Mutating a minibinder against a Bacillales DUF6979 protein

The target was a DUF6979 family protein from Bacillales, possibly a single domain of it. Its site was mostly helical, with some adjoining loops, and mixed hydrophobic side chains with glutamines, an asparagine and lysines.

Target sequence: MNIYGQVTLMAVQLIETKQVSTPLDARNLAAKNIIISKSSQKKSCPKNAFLGLCEAGLVYGIPRGIYSEKNNAQKKNKEYVIKAVELLRLNLELADDKNALWAAVMNGKDMSHNSQMDVVLALWRKGRILTTV

Starting binder, 81 residues: QLSAAFRILAREYKDILADDEEEDSADAREQFAYFLENFRRNQAEEEEESDEESGEESEDLRRLKEEMRREIEEALAARSQ

Predicted starting complex, target first:
């Protein structure tokens, strides 16, 4: 499991144990406890992927809402993870191939993955993503 | 309060690291050691009202860290068998 997947799972645990009340604070604290490099702690793509899932109401125990500052990068990463969840609901085998999942989300676009699917798949594989909407 | 929450989180992270059979045992051990050392420091900064010096670690926290280190070694040993 990629380090950003580990951070994501621990952020959910921090909320579940009531150590922090918001997904942003939970993700930031989890990143500080797990990731050694401060620049890697602040990497926006995996952070926005997690917050986007939370905002969409797709994570067990975290209500739909507004958890991050709105900007173009946040909006794009939120769209990516919502589409990834929809694709996973239609084809469970994508959970076994991060690169195939990302390719399906991109739908022909040539863009590099930046840990967004590691976040989605960590939660999906641990049963933390709502599978029926 | 804090010790109970730390125990729950430390065990969850131990399970995350030990269940990843593709992760090298030495890397998992190093990653868990970093978590144990930094959780106390980061939690104290977040609460901010602490009036103790940074060198003061409660006996309960020290014992808990030793317990968690033992638990990950047992989990990694079981994974290797």
């Amino acid at each position: 499991m990629n380090i950003y997947g580990q951070v994501t799972l621990m952020a959910v645990q921090l909320i579940e144990t009531k150590q922090v009340s918001t997904p942003l604070d939970a993700r930031n604290l989890a990143a500080k406890n797990i990731i050694i490099s401060k620049s890697s702690q602040k990497k926006s793509c995996p952070k926005n992927a997690f917050l986007g899932l939370c905002e969409a109401g797709l994570v067990y125990g975290i209500p739909r809402g507004i958890y991050s500052e709105k900007n173009n990068a946040q909006k794009k990463n939120k769209e990516y993870v919502i589409k990834a969840v929809e694709l996973l609901r239609l084809n469970l085998e994508l959970a076994d191939d991060k690169n195939a999942l990302w390719a399906a989300v991109m739908n022909g676009k040539d863009m590099s993955h930046n840990s967004q699917m590691d976040v989605v798949l960590a939660l999906w594989r641990k049963g933390r993503i709502l599978t029926t909407v | 309060q804090l010790s109970a929450a730390f125990r729950i989180l430390a065990r969850e992270y131990k399970d995350i690291l030990a269940d990843d059979e593709e992760e090298d045992s030495a890397d998992a051990r190093e990653q868990f050691a970093y978590f144990l050392e930094n959780f106390r420091r980061n939690q104290a900064e977040e609460e901010e009202e602490s009036d103790e010096e940074s060198g003061e670690e409660s006996e309960d926290l020290r014992r808990l860290k030793e317990e968690m280190r033992r638990e990950i070694e047992e989990a990694l040993a079981a994974r290797s068998q």

Every structure and outcome here was computed, and none was measured in an assay.

At the start, the binder's first helix lay against the target's Gln6, Leu9, Met10, Gln13 and Leu14, while its second followed the target from Lys32 to Ile36. Mutations always refer to the binder. Each mutant was built on and compared with the running best, initially the starting design.

Changing isoleucine 16 to arginine and asparagine 42 to histidine was predicted to be strongly deleterious. The mutant could not be placed reliably on the target. The binder's Ile16 had rested against the target's Gln6, Leu9 and Met10, a largely nonpolar spot that probably suits a charge poorly. Its Asn42 had hydrogen-bonded to the target's Asn33, so either mutation could have been responsible.

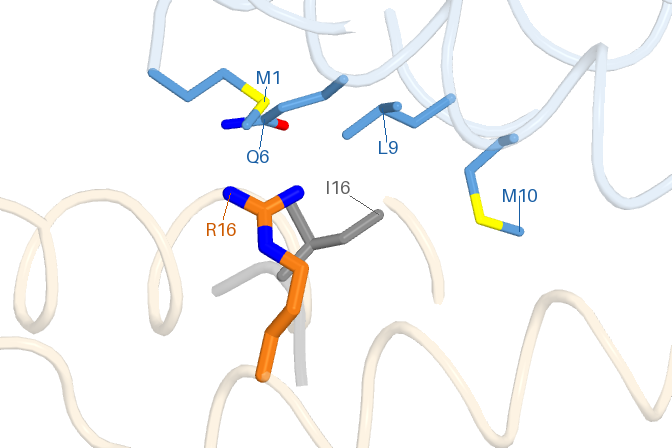
Isoleucine 16 to arginine, overlaid on the earlier pose near target Met1, Gln6, Leu9 and Met10, with the old side chain gray, the new one orange and target residues blue. Here and below, any dashes link polar atoms that lie close in one sampled model; the text counts only contacts that most of the models share.

With isoleucine 8 to valine, phenylalanine 35 to tyrosine and glutamate 45 to serine, the modelled interface deteriorated sharply, leaving no dependable pose. The binder's Ile8 had only grazed the target, but Phe35 had leaned on the target's Met10 and Asn33, where an added hydroxyl might be hard to accommodate. Serine also could not reproduce the salt bridge from Glu45 to the target's Lys32.

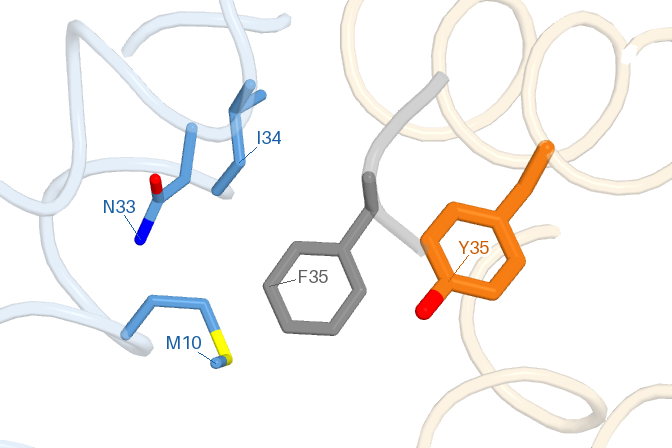
Phenylalanine 35 to tyrosine, overlaid on the earlier pose beside target Met10, Asn33 and Ile34.

Tyrosine 13 to phenylalanine, glutamine 31 to glutamate and tyrosine 34 to glutamine were together predicted to be highly deleterious, and the binder's placement became uncertain. Phenylalanine lacks the hydroxyl with which the binder's Tyr13 could hydrogen-bond to the target's Gln6. Glutamate cannot donate a hydrogen bond as Gln31 may have done to the backbone of the target's Ile34. The binder's Tyr34 had covered the target from Asn33 to Ile36. These possible causes could not be separated.

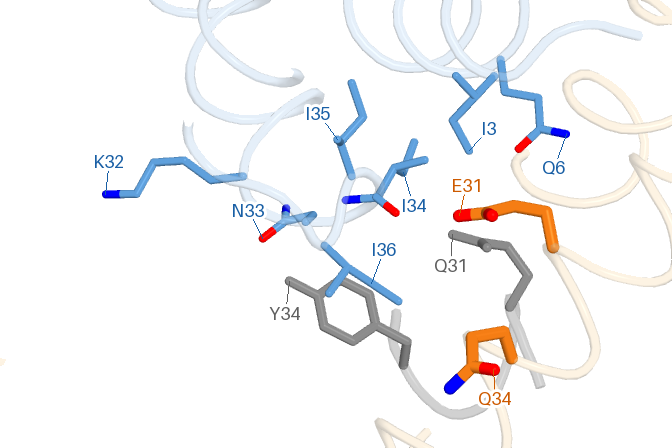
Tyrosine 34 to glutamine and glutamine 31 to glutamate, overlaid on the earlier pose near target Gln6 and Lys32 through Ile36.

Aspartate 19 to glutamine with aspartate 20 to leucine made the modelled interface deteriorate severely. No reliable pose emerged. The binder's Asp19 had been at the fringe of the target's Lys126, while Asp20, in the following loop, had hydrogen-bonded to the backbone of the target's Met1. A leucine side chain cannot make that bond, which may have cost the loop an anchor.

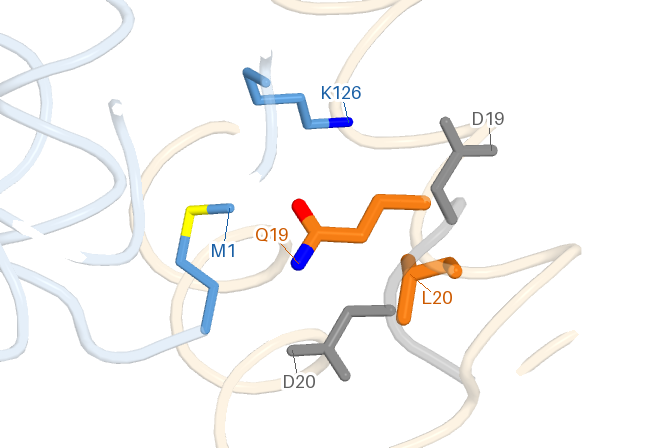
Aspartate 20 to leucine and aspartate 19 to glutamine, overlaid on the earlier pose near target Met1 and Lys126.

The mutant carrying glutamine 31 to methionine and phenylalanine 39 to tyrosine was predicted to be strongly deleterious and had no trustworthy pose. Methionine removed the amide that had linked the binder's Gln31 to the backbone of the target's Ile34. Since the binder's Phe39 had only brushed the target's Asn33, the lost amide was the more obvious suspect, though an unproven one.

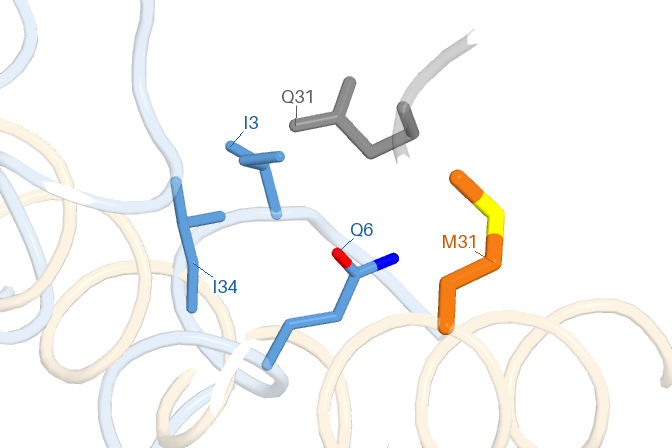
Glutamine 31 to methionine, overlaid on the earlier pose near target Ile3, Gln6 and Ile34.

Glutamate 21 to proline with tyrosine 34 to glutamine was predicted to be beneficial, and this mutant became the running best. Loop position 21 had no persistent target contact either way, although proline may have stiffened the loop. The smaller Gln34 touched only the target's Ile36, and the pose shifted. The binder's Gln31 traded its bond with the target's Ile34 backbone for one with Gln6. Its Asn38 bonded to the backbone of the target's Asn33, and its Ile8 met the target's Gln19, while its Leu9 left the target's Met10 and Gln13. Glutamine 34 was thus tolerable here, despite its part in an earlier deleterious mutant.

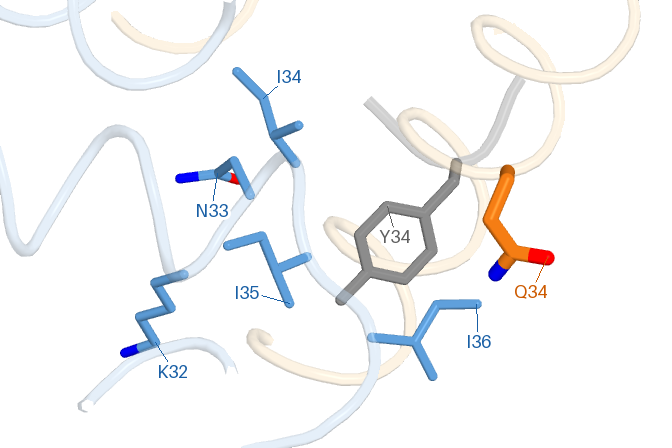
Tyrosine 34 to glutamine beside target Lys32, Asn33, Ile34, Ile35 and Ile36.

After glutamate 12 to isoleucine and asparagine 38 to glutamine, the modelled interface deteriorated greatly and the pose became unreliable. The binder's Glu12 had lain against the target's Gln13. Its Asn38 had made the new bond to the backbone of the target's Asn33, and glutamine, one carbon longer, might have held its amide in the wrong place.

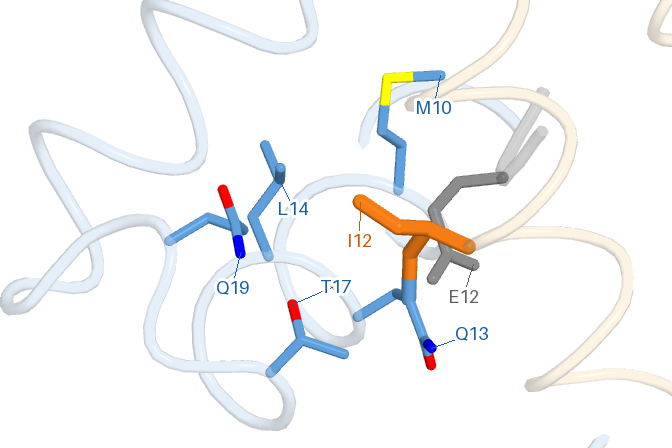
Glutamate 12 to isoleucine near target Met10, Gln13, Leu14, Thr17 and Gln19.

Glutamate 12 to lysine, isoleucine 16 to leucine and glutamine 31 to tyrosine formed a mutant predicted to be highly deleterious, with no credible placement. It reversed the charge beside the target's Gln13, reshaped the side chain against the target's Gln6, Leu9 and Met10, and put a bulky ring where an amide had bonded to Gln6. Any of these could have spoiled the fit.

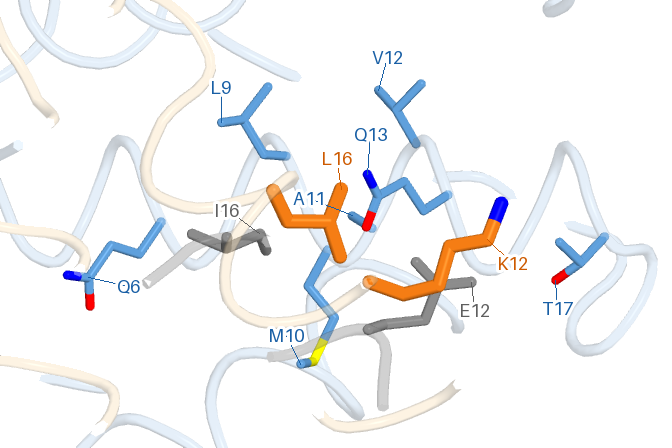
Isoleucine 16 to leucine and glutamate 12 to lysine, overlaid on the earlier pose near target Gln6, Leu9, Met10 and Gln13.

Aspartate 24 to asparagine with alanine 44 to arginine was predicted to be strongly deleterious. The mutant had no dependable pose, yet neither original residue had been in regular contact with the target, so the contacts did not explain the result.

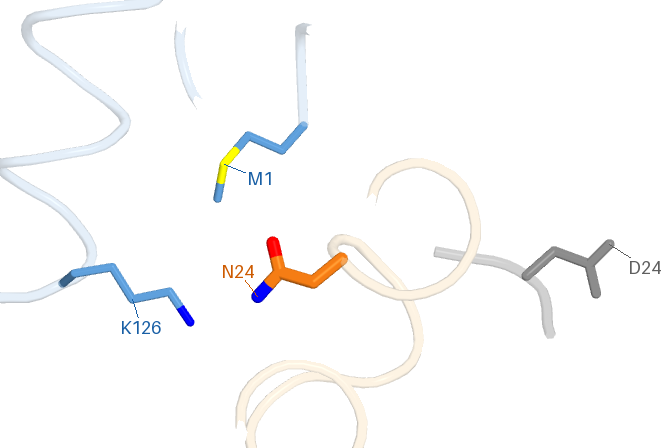
Aspartate 24 to asparagine, overlaid on the earlier pose with target Met1 and Lys126.

With glutamate 12 to leucine, aspartate 19 to asparagine and glutamine 34 to arginine, the modelled interface improved greatly, and all were carried into the running best. Where the binder's Glu12 had touched only the target's Gln13, leucine also reached Met10 and Leu14, plausibly because a nonpolar side chain suits those neighbours better than a carboxylate. The binder's Asn19 hydrogen-bonded through its backbone to the target's Lys126. Its Arg34 made no lasting contact, but its Asn38 took up the target's Ile36 and bonded to the Lys32 backbone. No one mutation could be given the credit.

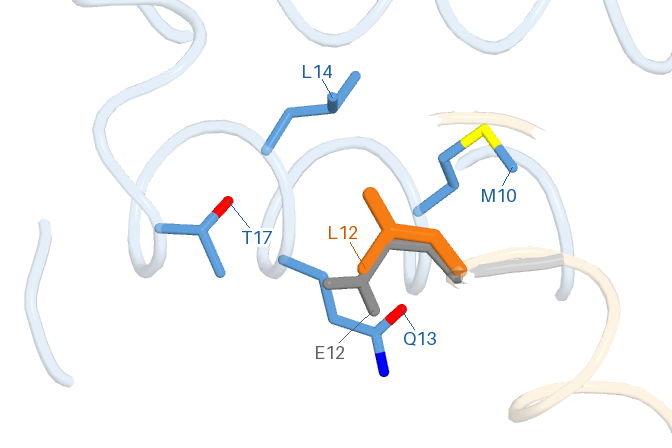
Glutamate 12 to leucine beside target Met10, Gln13, Leu14 and Thr17.

Leucine 9 to phenylalanine, glutamine 31 to arginine and phenylalanine 39 to serine were predicted to be deleterious together. The binder's Leu9 had touched the target's Leu14 and Leu29, and phenylalanine added Met10, Ala30 and Asn33. Arginine kept the bond to the target's Gln6, serine gave up a marginal contact with Asn33, and the binder's Glu22 gained a salt bridge to the target's Arg125. However, the binder's Leu12, Tyr13 and Phe35 lost the target's Leu14, Met10 and Ile34, respectively. The larger ring may have gained its contacts by displacing its neighbours.

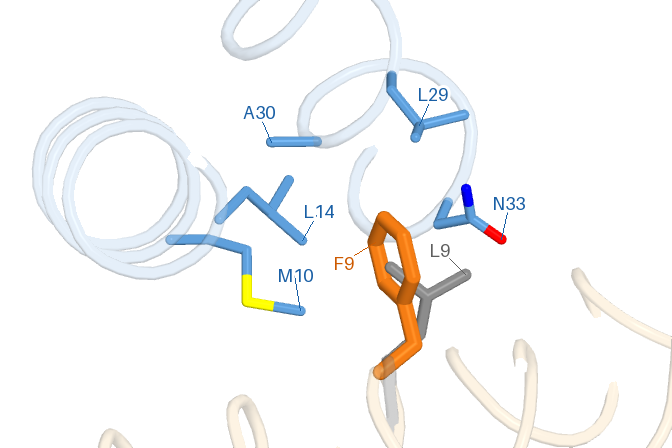
Leucine 9 to phenylalanine among target Met10, Leu14, Leu29, Ala30 and Asn33.

The modelled interface deteriorated sharply with glutamate 22 to isoleucine and phenylalanine 35 to valine, and the pose was uncertain. The binder's Glu22 had only skimmed the target's Met1 and Arg125, whereas its Phe35 had rested on the target's Asn33 and Ile34. Valine was perhaps too short to fill the space left by the ring.

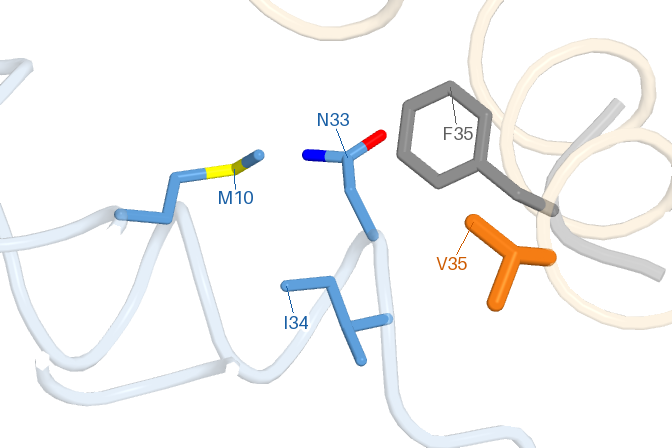
Phenylalanine 35 to valine near target Met10, Asn33 and Ile34.

Leucine 12 to isoleucine with glutamate 23 to leucine was predicted to be highly deleterious, yielding no reliable pose. The first mutation kept a hydrophobic side chain at the position facing the target's Met10, Gln13 and Leu14. The second removed a carboxylate that had bonded to the backbone of the target's Met1, and was chemically the more drastic.

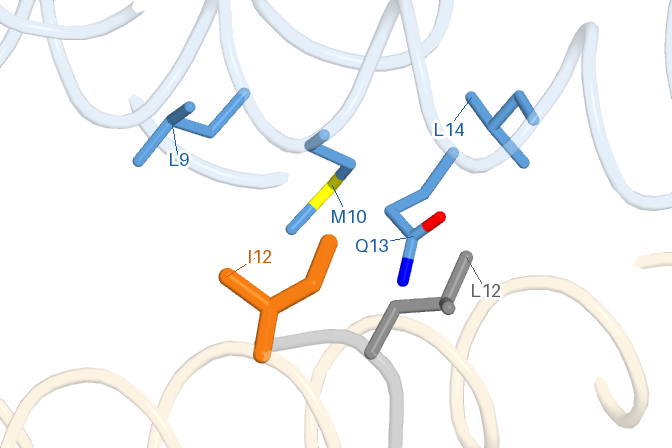
Leucine 12 to isoleucine near target Leu9, Met10, Gln13 and Leu14.

Tyrosine 13 to isoleucine and phenylalanine 39 to glutamine made the modelled interface deteriorate severely, with no clear placement. The binder's Tyr13 had both bonded to the target's Gln6 and lain against Met10 and Ile34, and isoleucine offers neither the hydroxyl nor the reach. The binder's Phe39 hardly met the target, though it might have supported the fold.

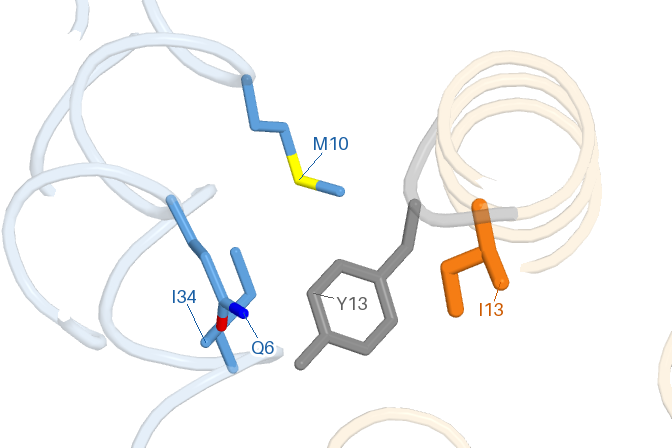
Tyrosine 13 to isoleucine, overlaid on the earlier pose near target Gln6, Met10 and Ile34.

Leucine 12 to isoleucine, serine 50 to glutamate and serine 54 to aspartate were predicted to be neutral, so the running best stood. Isoleucine kept leucine's contacts with the target's Met10, Gln13 and Leu14, and the other positions stayed clear of the target. This tolerance suggested that the mutations of the binder's Asn38 and Glu23 had caused the earlier losses involving isoleucine 12.

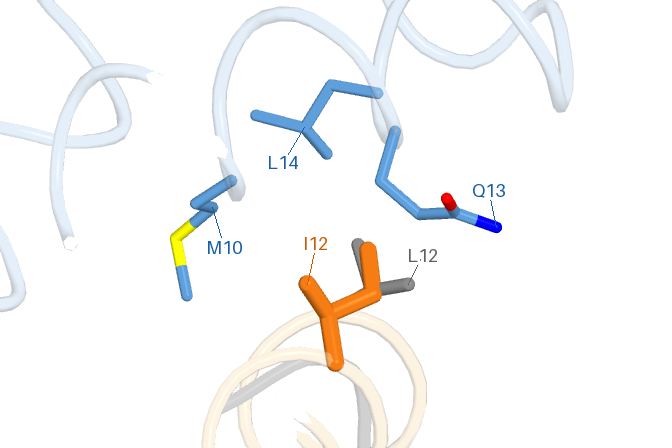
Leucine 12 to isoleucine beside target Met10, Gln13 and Leu14.

Tyrosine 13 to aspartate with asparagine 19 to glutamate was predicted to be strongly deleterious, and no dependable pose was found. Aspartate put a short, charged group where the ring had covered the target's Met10 and Ile34. The binder's Asn19 had reached the target's Lys126 through its backbone, which glutamate retains, so position 13 seemed the likelier cause.

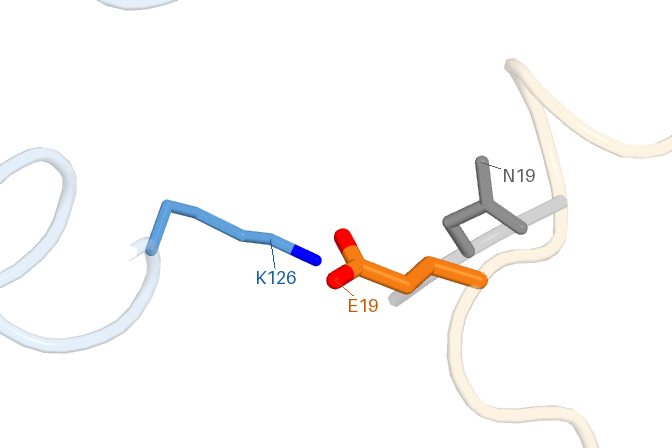
Asparagine 19 to glutamate, overlaid on the earlier pose near target Lys126.

With leucine 17 to serine and glutamate 45 to glutamine, the modelled interface deteriorated greatly and could not be positioned reliably. The binder's Glu45 had by then formed a salt bridge with the target's Lys38, which neutral glutamine cannot make. Its Leu17 had just grazed the target's Gln6, but serine might have weakened the helix.

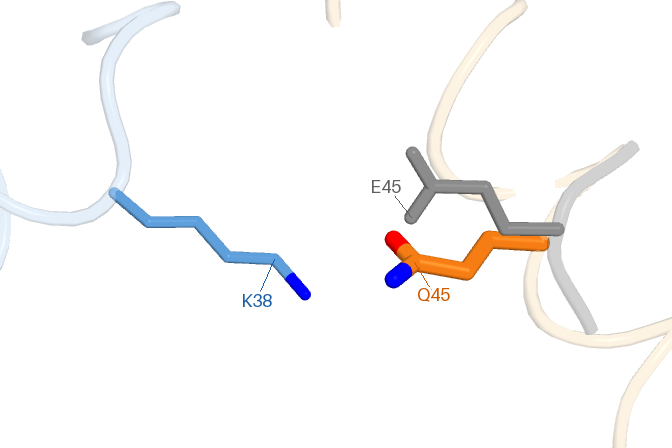
Glutamate 45 to glutamine near target Lys38.

Alanine 44 to arginine with aspartate 51 to glycine was predicted to be beneficial and became the running best. Neither position held a lasting target contact before or after, so the effect was presumably indirect. The binder's Arg41 settled against the target's Ile36 and bonded to its backbone, while the binder's Leu12 lost the target's Met10. Arginine 44 had earlier appeared in a deleterious mutant, so its partner mutation or the background probably mattered.

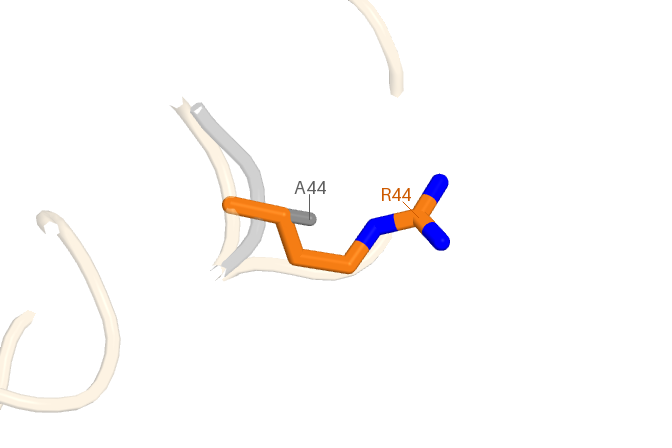
Alanine 44 to arginine, with no target residue near enough to draw.

The modelled interface improved with leucine 12 to isoleucine and lysine 65 to alanine, and both were kept. Isoleucine held the target's Gln13 and Leu14 and regained Met10, which the binder's Phe35 also reached. The binder's Asn38 lost its contacts with the target's Ile35 backbone and Ile36, and its Arg41 lost the bond to Ile36. Position 65, in the third helix, stayed away from the target. Because isoleucine 12 had also appeared in a neutral mutant, the gain could not be assigned to it alone.

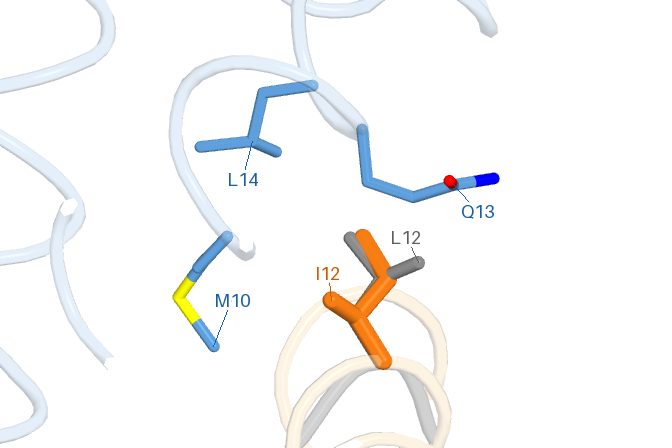
Leucine 12 to isoleucine against target Met10, Gln13 and Leu14.

That mutant was the best overall, with a confidently modelled interface predicted to be far better than the starting one. It differed from the start by Ile12, Asn19, Pro21, Arg34, Arg44, Gly51 and Ala65.

Final binder: QLSAAFRILARIYKDILANDPEEDSADAREQFARFLENFRRNQREEEEESGEESGEESEDLRRLAEEMRREIEEALAARSQ

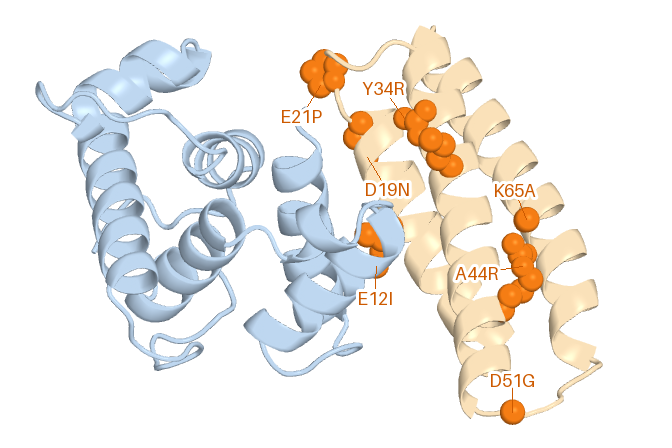
The whole final complex, with the target pale blue, the binder pale orange and side chains that differ from the start as orange spheres.

The predictions favored a hydrophobic cover over the target's Met10 and its neighbours: leucine or isoleucine at binder position 12, isoleucine at 16, tyrosine at 13 and phenylalanine at 35, flanked by Ile8 and Leu9. Polar groups surrounded it. The binder's Tyr13 and Gln31 bonded to the target's Gln6, its Asp20 to the Met1 backbone, and its Asn19 backbone to Lys126. Along the second helix, the binder's Asn38 and Asn42 held the target's backbone around Lys32, and its Glu46 paired with that lysine's charge. Tyrosine was dispensable at binder position 34.

Although mutations were always tested in combination, the predictions argued against charge at binder positions 12, 13 and 16, extra bulk at 9, and replacing Tyr13, Phe35 or the amides at 31, 38 and 42. They also favored keeping the binder's acidic residues that faced the target's N-terminus and lysines.